Target, the laminin G-like domain of the Caenorhabditis elegans basement membrane proteoglycan: DDFIPVIDGEPIELPPLSDEEIVNLDIEITLNTANPKGIIFETKRINSGDLLATPYDTIHHEAKITDYGTVLYEFDIGNGRQIVETTNPINPNEWNVIKIKNDKNQVTIQLNDESATIRQHTNPLPSLSTGVNRPVFIGGRHEPTNEANDFRGIISQVVLSGHNVGLGDARIPSSVVKYDAC

Starting design, a 70-residue helical minibinder: MTKEELLIEIYKKMYEAYEEALRKKDARKFLRYSDKLVEIAKKSGFFSQKELNIIWNTMFDNLVEIVKRQ

The predicted pose of the binder on its target:
């Protein structure tokens, strides 16, 4: 019943994060690509009829593959924009596991079996209100930019908050090929 | 074994796996098997990164085709 998305230029969309998940992001992604580049995942506020963030909606998460092949995780969970980045680049043409954990004390990013990069939060986390729609886009941005930044590869697993995400609830654009179709 | 002989063998095996995956509608088996072929190519030391990308992209294109035809 699970799918392995084969992504080439358009992301898949997963259901929105809960209020708890927004400030306690715990995501693991297993991917394989020949040319490490593009957005691995993004969350961003989406309002009905207004797809751009307002000045009050700074809360977001984004992981991308840099020009050096490393994974850079940029986020703001209400305590200001922060980044954390893997020490080593993604290994092209093979499976890589990227683990990001962001909680009230610290943020970590880990590539495969390597030592995690850890950063401590210095500002207090605010209380968040419910009702903000922040779906998770895997393998691209909500609004595509240009093809040079698009991820092309296979994402065989997404784990959110310790649970393997069943991609059957994902919104799949017609251009995205599902790996394990019946 | 030469570089050319290994490359021929890899593409032959990948094509065989592709045909089987179409018959059995089993894209996961194709991916598992072709991933091992890419690994063999990488570990051989014969291929530049550019050449490895070509082999990998052949796997990717085949996988896309298997899924589309199912």
């Amino acid at each position: 019943d699970d799918f392995i998305p084969v992504i080439d230029g358009e992301p898949i969309e997963l259901p929105p994060l809960s209020d708890e998940e927004i400030v306690n992001l715990d995501i693991e992604i297993t991917l394989n690509t020949a040319n490490p580049k593009g957005i691995i995942f993004e969350t961003k506020r989406i309002n009905s009829g207004d797809l751009l963030a307002t000045p009050y909606d700074t809360i977001h998460h984004e992981a991308k593959i840099t020009d050096y092949g490393t994974v850079l995780y940029e986020f703001d969970i209400g305590n200001g924009r922060q980044i954390v980045e893997t020490t080593n680049p993604i290994n092209p043409n093979e499976w890589n596991v990227i683990k990001i954990k962001n909680d009230k004390n610290q943020v970590t990013i880990q590539l495969n079996d390597e030592s995690a990069t850890i950063r401590q939060h210095t500002n207090p986390l605010p209380s968040l209100s419910t009702g903000v729609n922040r779906p998770v886009f895997i393998g691209g941005r909500h609004e595509p930019t240009n093809e040079a930044n698009d991820f092309r590869g296979i994402i065989s697993q997404v784990v959110l908050s310790g649970h393997n995400v069943g991609l059957g609830d994902a919104r799949i654009p017609s251009s995205v090929v599902k790996y394990d179709a019946c | 074994m030469t570089k050319e002989e290994l490359l021929i063998e890899i593409y032959k095996k990948m094509y065989e796996a592709y045909e089987e995956a179409l018959r059995k509608k089993d894209a996961r088996k194709f991916l598992r098997y072709s991933d091992k072929l890419v690994e063999i190519a990488k570990k051989s030391g014969f291929f530049s990164q550019k050449e490895l990308n070509i082999i990998w992209n052949t796997m990717f294109d085949n996988l896309v085709e298997i899924v589309k035809r199912q």

The site combines strands and loops. The target's Val6, Gly153 and Ile154 form a largely nonpolar patch, with Ile4, Trp95 and Tyr179 nearby, while its Asn32, Asn93, Glu94 and Arg152 offer hydrogen bonds and charges. The binder meets this surface with helices 2 and 3. All structures and binding effects described here come from computation rather than measurement. Each trial mutates the reference, the best binder so far, and is compared with it.

Trial 1, L63R, is predicted to bind much more weakly than the starting design. Binder Leu63, in helix 3, rests against the target's Val6, Ile154 and Tyr179, and with arginine there the binder cannot be placed reliably. A likely cause is the cost of burying a charge among nonpolar side chains.

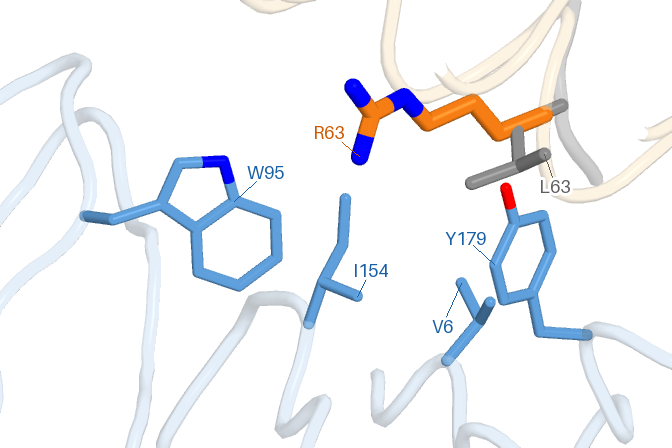
L63R laid onto the reference pose, with the old side chain in gray, the new one in orange and target Val6, Trp95, Ile154 and Tyr179 in blue. In every panel, a dashed line is a polar contact in that particular model; the discussion ignores those that don't recur across predictions.

In trial 2, N53L gives a much poorer predicted binder. Asn53 of helix 3 touches target Ala34 and hydrogen-bonds to target Asn35 and Asn93. Leucine is similar in size, but its side chain cannot form these bonds, which may explain why no convincing complex emerges.

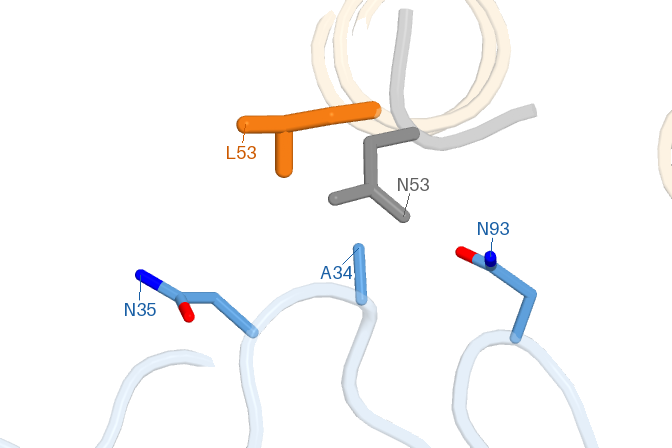
N53L beside target Ala34, Asn35 and Asn93.

Trial 3 makes L31F in helix 2, and the variant is predicted to bind worse. Both side chains contact the target's Trp95 and Ile154. Elsewhere, binder Asn53 gains a hydrogen bond to the backbone of target Ala34, while binder Arg28 loses touch with target Ile4. The larger ring may shift the helix, so keeping the same partners need not mean fitting them equally well.

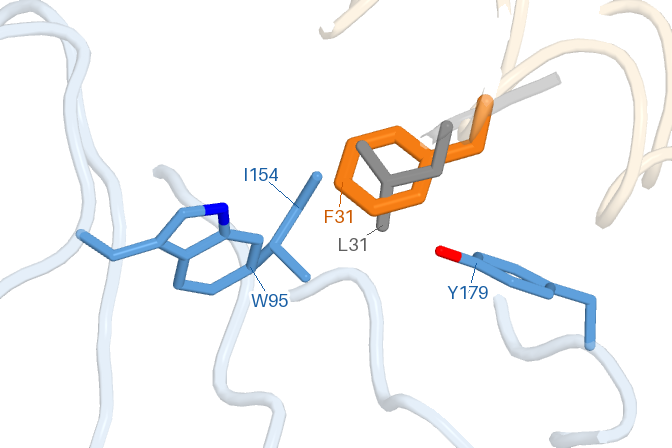
L31F with target Trp95, Ile154 and Tyr179.

A27M+N57S, in trial 4, is predicted to bind more weakly. In helix 2, Ala27 lies against target Tyr179, whereas methionine meets target Ile4. In helix 3, Asn57 hydrogen-bonds to target Arg152, whereas the shorter serine only grazes target Ala34. The lost bond is a plausible cost, but the effects of the two mutations cannot be separated.

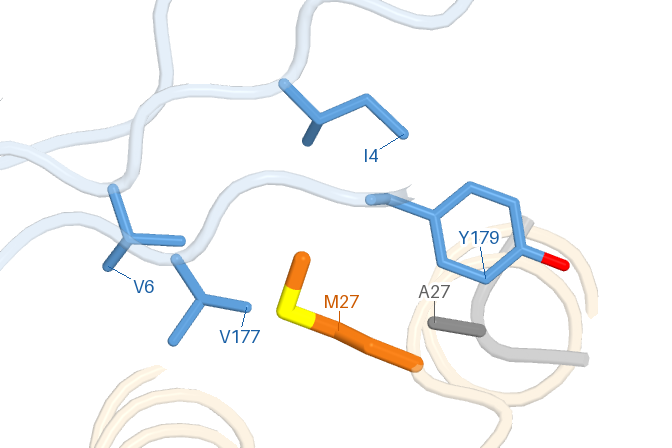
A27M with target Ile4, Val6, Val177 and Tyr179.

With V38Y, trial 5 yields a much poorer predicted binder. Val38 of helix 2 only brushes target Asn93, and the tyrosine variant has no dependable bound arrangement. Light contact does not guarantee spare room, and the ring may crowd the target loop or the binder's own helices.

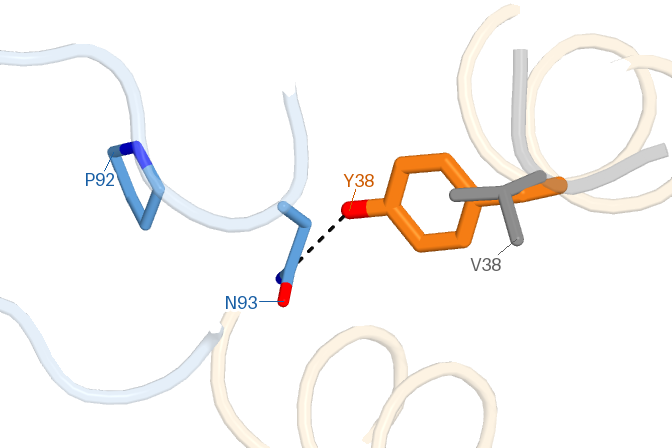
V38Y near target Pro92 and Asn93.

Trial 6, W56L, is predicted to bind far worse. Trp56 of helix 3 spreads across the target's Asn32, Thr33, Ala34, Asn93 and Ile154, and also hydrogen-bonds to Asn32. The variant finds no clear position on the target, probably because leucine supplies neither the broad face of the indole nor its hydrogen-bond donor.

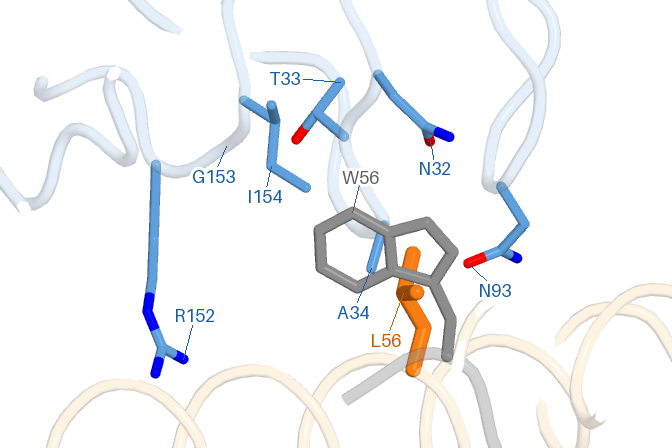
W56L among target Asn32, Thr33, Ala34, Asn93, Arg152, Gly153 and Ile154.

In trial 7, V64M is predicted to bind more tightly. Val64 of helix 3 scarcely reaches the target's Val6 and Val177, but the longer methionine settles against Val6. Binder Arg28 also gains contact with target Asp2, while binder Ala27 loses target Tyr179. Fuller coverage of the nonpolar patch is the likely benefit, and this variant becomes the reference.

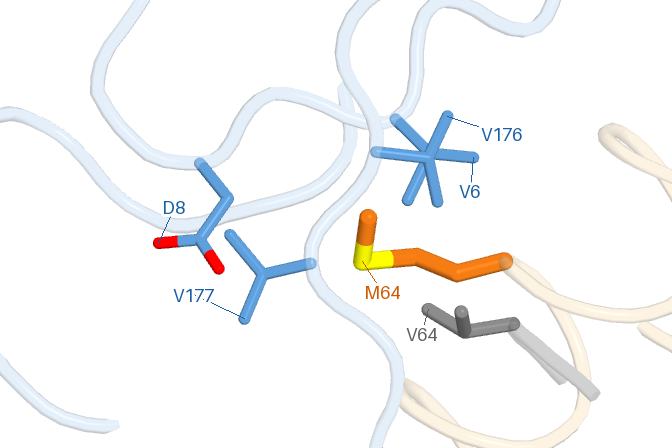
V64M with target Val6, Asp8, Val176 and Val177.

Trial 8 introduces N53H, which is predicted to bind much more weakly. In the reference, binder Asn53 touches target Ala34 and hydrogen-bonds to target Asn93. Histidine contacts the target's Ala34 and Asn35, but the bond to Asn93 disappears, as does the one from binder Gln49. Together with N53L, this suggests that the position needs the particular hydrogen-bonding geometry of asparagine, beyond mere size or polarity.

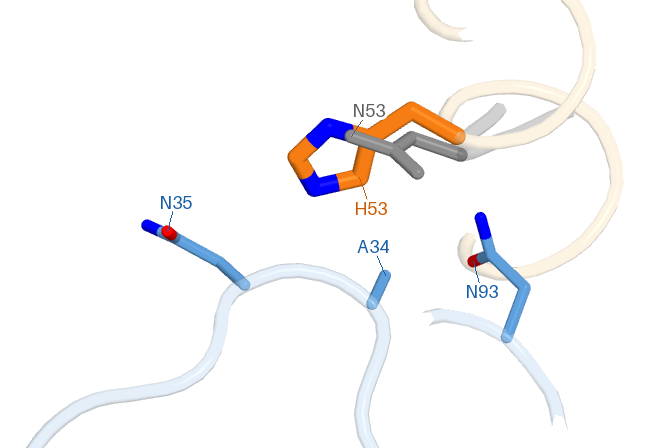
N53H beside target Ala34, Asn35 and Asn93.

W56Y, in trial 9, is a far poorer predicted binder. Binder Trp56 retains its earlier partners in the reference and also covers target Gly153, whereas the tyrosine variant gives no trustworthy complex. Tyrosine is aromatic and can donate a hydrogen bond, so this result and W56L together point to the size and shape of the indole.

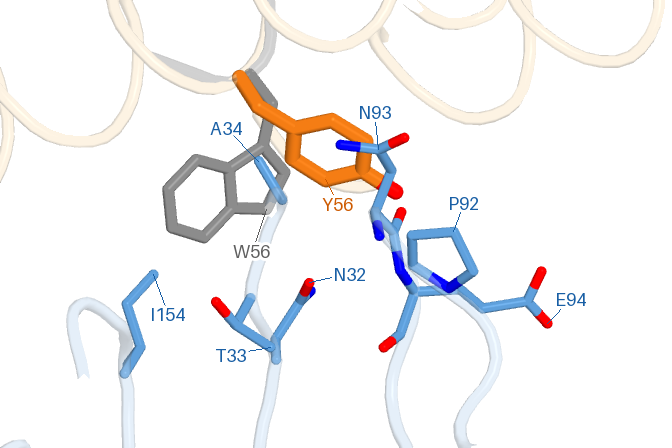
W56Y laid onto the reference pose, with target Asn32, Thr33, Ala34, Pro92, Asn93, Glu94 and Ile154.

Trial 10, Y11S, is predicted to bind about as well as the reference. The position lies in helix 1, and neither side chain makes lasting contact with the target, which probably explains the tolerance. Binder Ala27 regains its contact with target Tyr179 to no evident advantage, and the mutation is not kept.

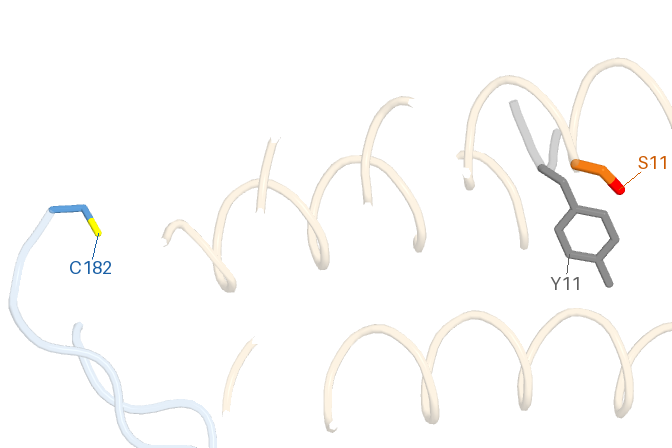
Y11S with target Cys182.

With V67L, trial 11 gives a better predicted binder. In the reference, Val67 near the end of helix 3 only skims target Val6, while leucine lies against both Val6 and target Lys178. As at binder position 64, extra nonpolar reach seems to fill out a marginal contact. V67L joins V64M in the reference.

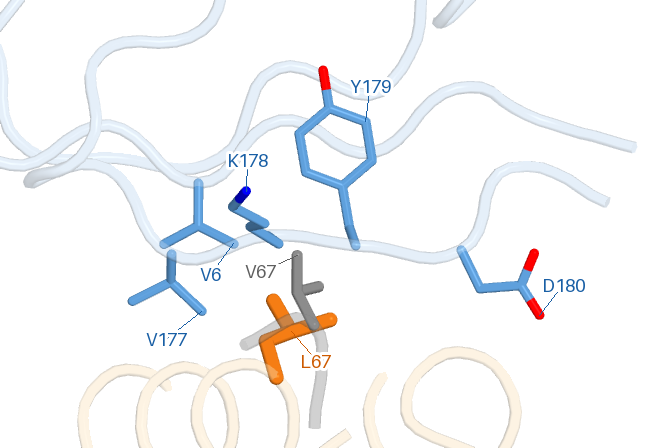
V67L with target Val6, Val177, Lys178, Tyr179 and Asp180.

Trial 12, E39Q+I54E, is predicted to bind better. Glu39 of helix 2 has no stable partner on the target, but glutamine, whose amide can act as a donor, hydrogen-bonds to the backbone of target Asn93. Position 54 in helix 3 makes no persistent target contact as either isoleucine or glutamate. The new bond is an attractive explanation, although neither mutation is tested alone. Both are carried forward.

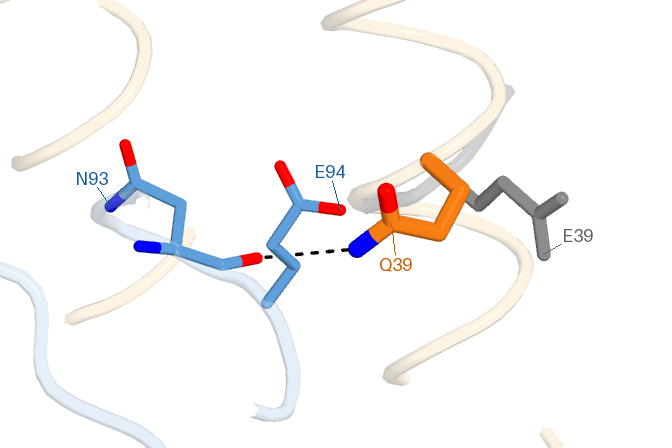
E39Q beside target Asn93 and Glu94.

In trial 13, D35L+M64L leaves predicted binding about the same. Asp35 of helix 2 makes only glancing contact with the target's Asn32, Asn93 and Trp95, and leucine packs against Trp95. Binder Leu64 meets target Val6, as methionine does. Meanwhile, binder Gln49 gains contact with target Pro92, binder Leu31 loses target Trp95, and binder Trp56 loses its packing against target Asn32 and Ile154. Gains and losses may cancel, and the reference is retained.

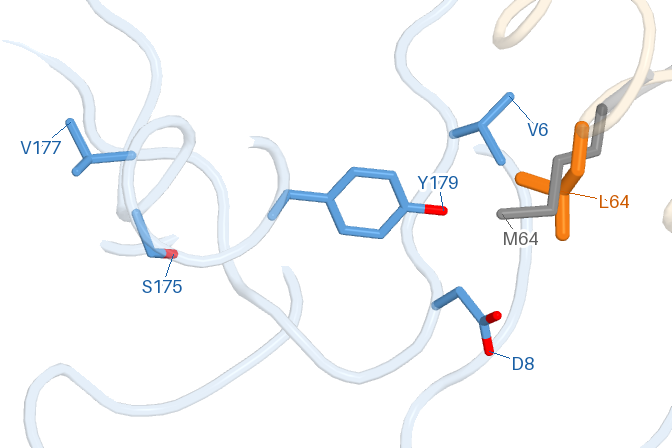
M64L with target Val6, Asp8, Ser175, Val177 and Tyr179.

R28K, in trial 14, is a comparable predicted binder. Arg28 of helix 2 leans on target Ile4, and lysine preserves that contact while adding a salt bridge to target Asp2. Exposed ion pairs often contribute little because water already solvates both charges, which may be the case here. The reference keeps arginine.

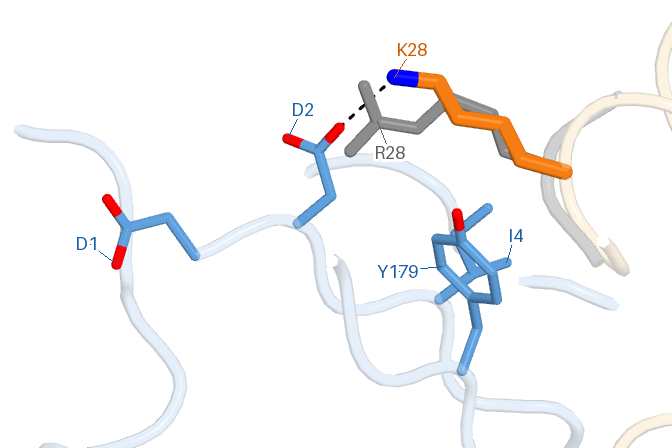
R28K with target Asp1, Asp2, Ile4 and Tyr179.

Trial 15, W56I+F60V, is predicted to bind far more weakly. Binder Phe60 sits a helical turn from Trp56 and covers the target's Val6, Arg152, Gly153 and Ile154, continuing the surface that the tryptophan spans from target Asn93 to Ile154. With smaller, branched side chains in place of both rings, no reliable binding mode remains. Lost central packing is the probable cause, but the share due to F60V is unknown, since the other replacements of Trp56 are very damaging alone.

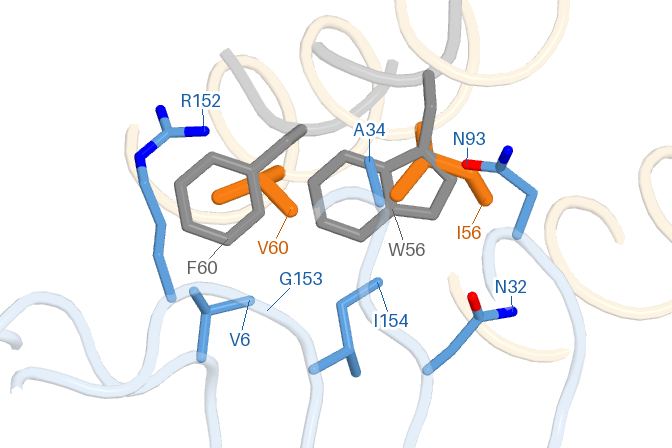
W56I+F60V among target Val6, Asn32, Ala34, Asn93, Arg152, Gly153 and Ile154.

The best design of the series carries E39Q+I54E+V64M+V67L. It is predicted to bind much more tightly than the start, and its interface is modelled with confidence.

Final sequence: MTKEELLIEIYKKMYEAYEEALRKKDARKFLRYSDKLVQIAKKSGFFSQKELNEIWNTMFDNLMEILKRQ

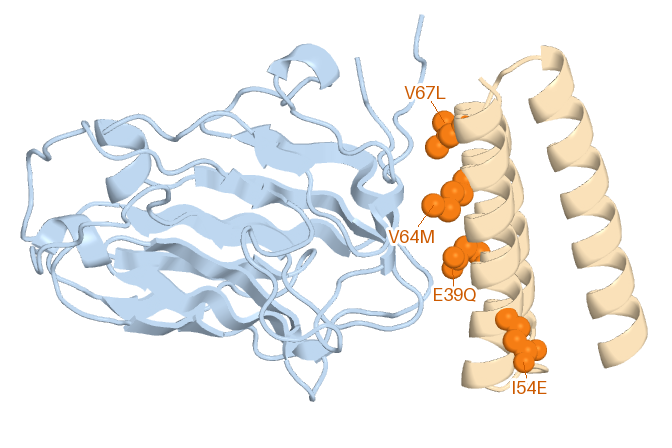
The final complex, with the target in pale blue, the binder in pale orange and the side chains that differ from the start as orange spheres.

For this target, the predictions favor an aromatic and aliphatic center on binder helix 3. Trp56 spans the target surface from Asn93 to Ile154, while Phe60 and Leu63 cover target Val6 and Ile154. Nonpolar side chains longer than valine extend this center, with methionine or perhaps leucine at 64 and leucine at 67. The exact partners of Leu67 are less certain, since the final model places it against target Val177 and Tyr179. On helix 2, leucine is preferred to phenylalanine at 31.

Around the center, the favored design has polar side chains. Binder Gln39, Gln49 and Asn53 hydrogen-bond to target Asn93, binder Lys42 pairs with target Glu94, and binder Asn57 and Asp61 engage target Arg152. Of these, only Asn53 is tested on its own. Binder positions 11 and 28 tolerate the mutations tried. The predictions argue against replacing the binder's Trp56 or Asn53, placing a charge at 63, or adding a bulky ring at 38.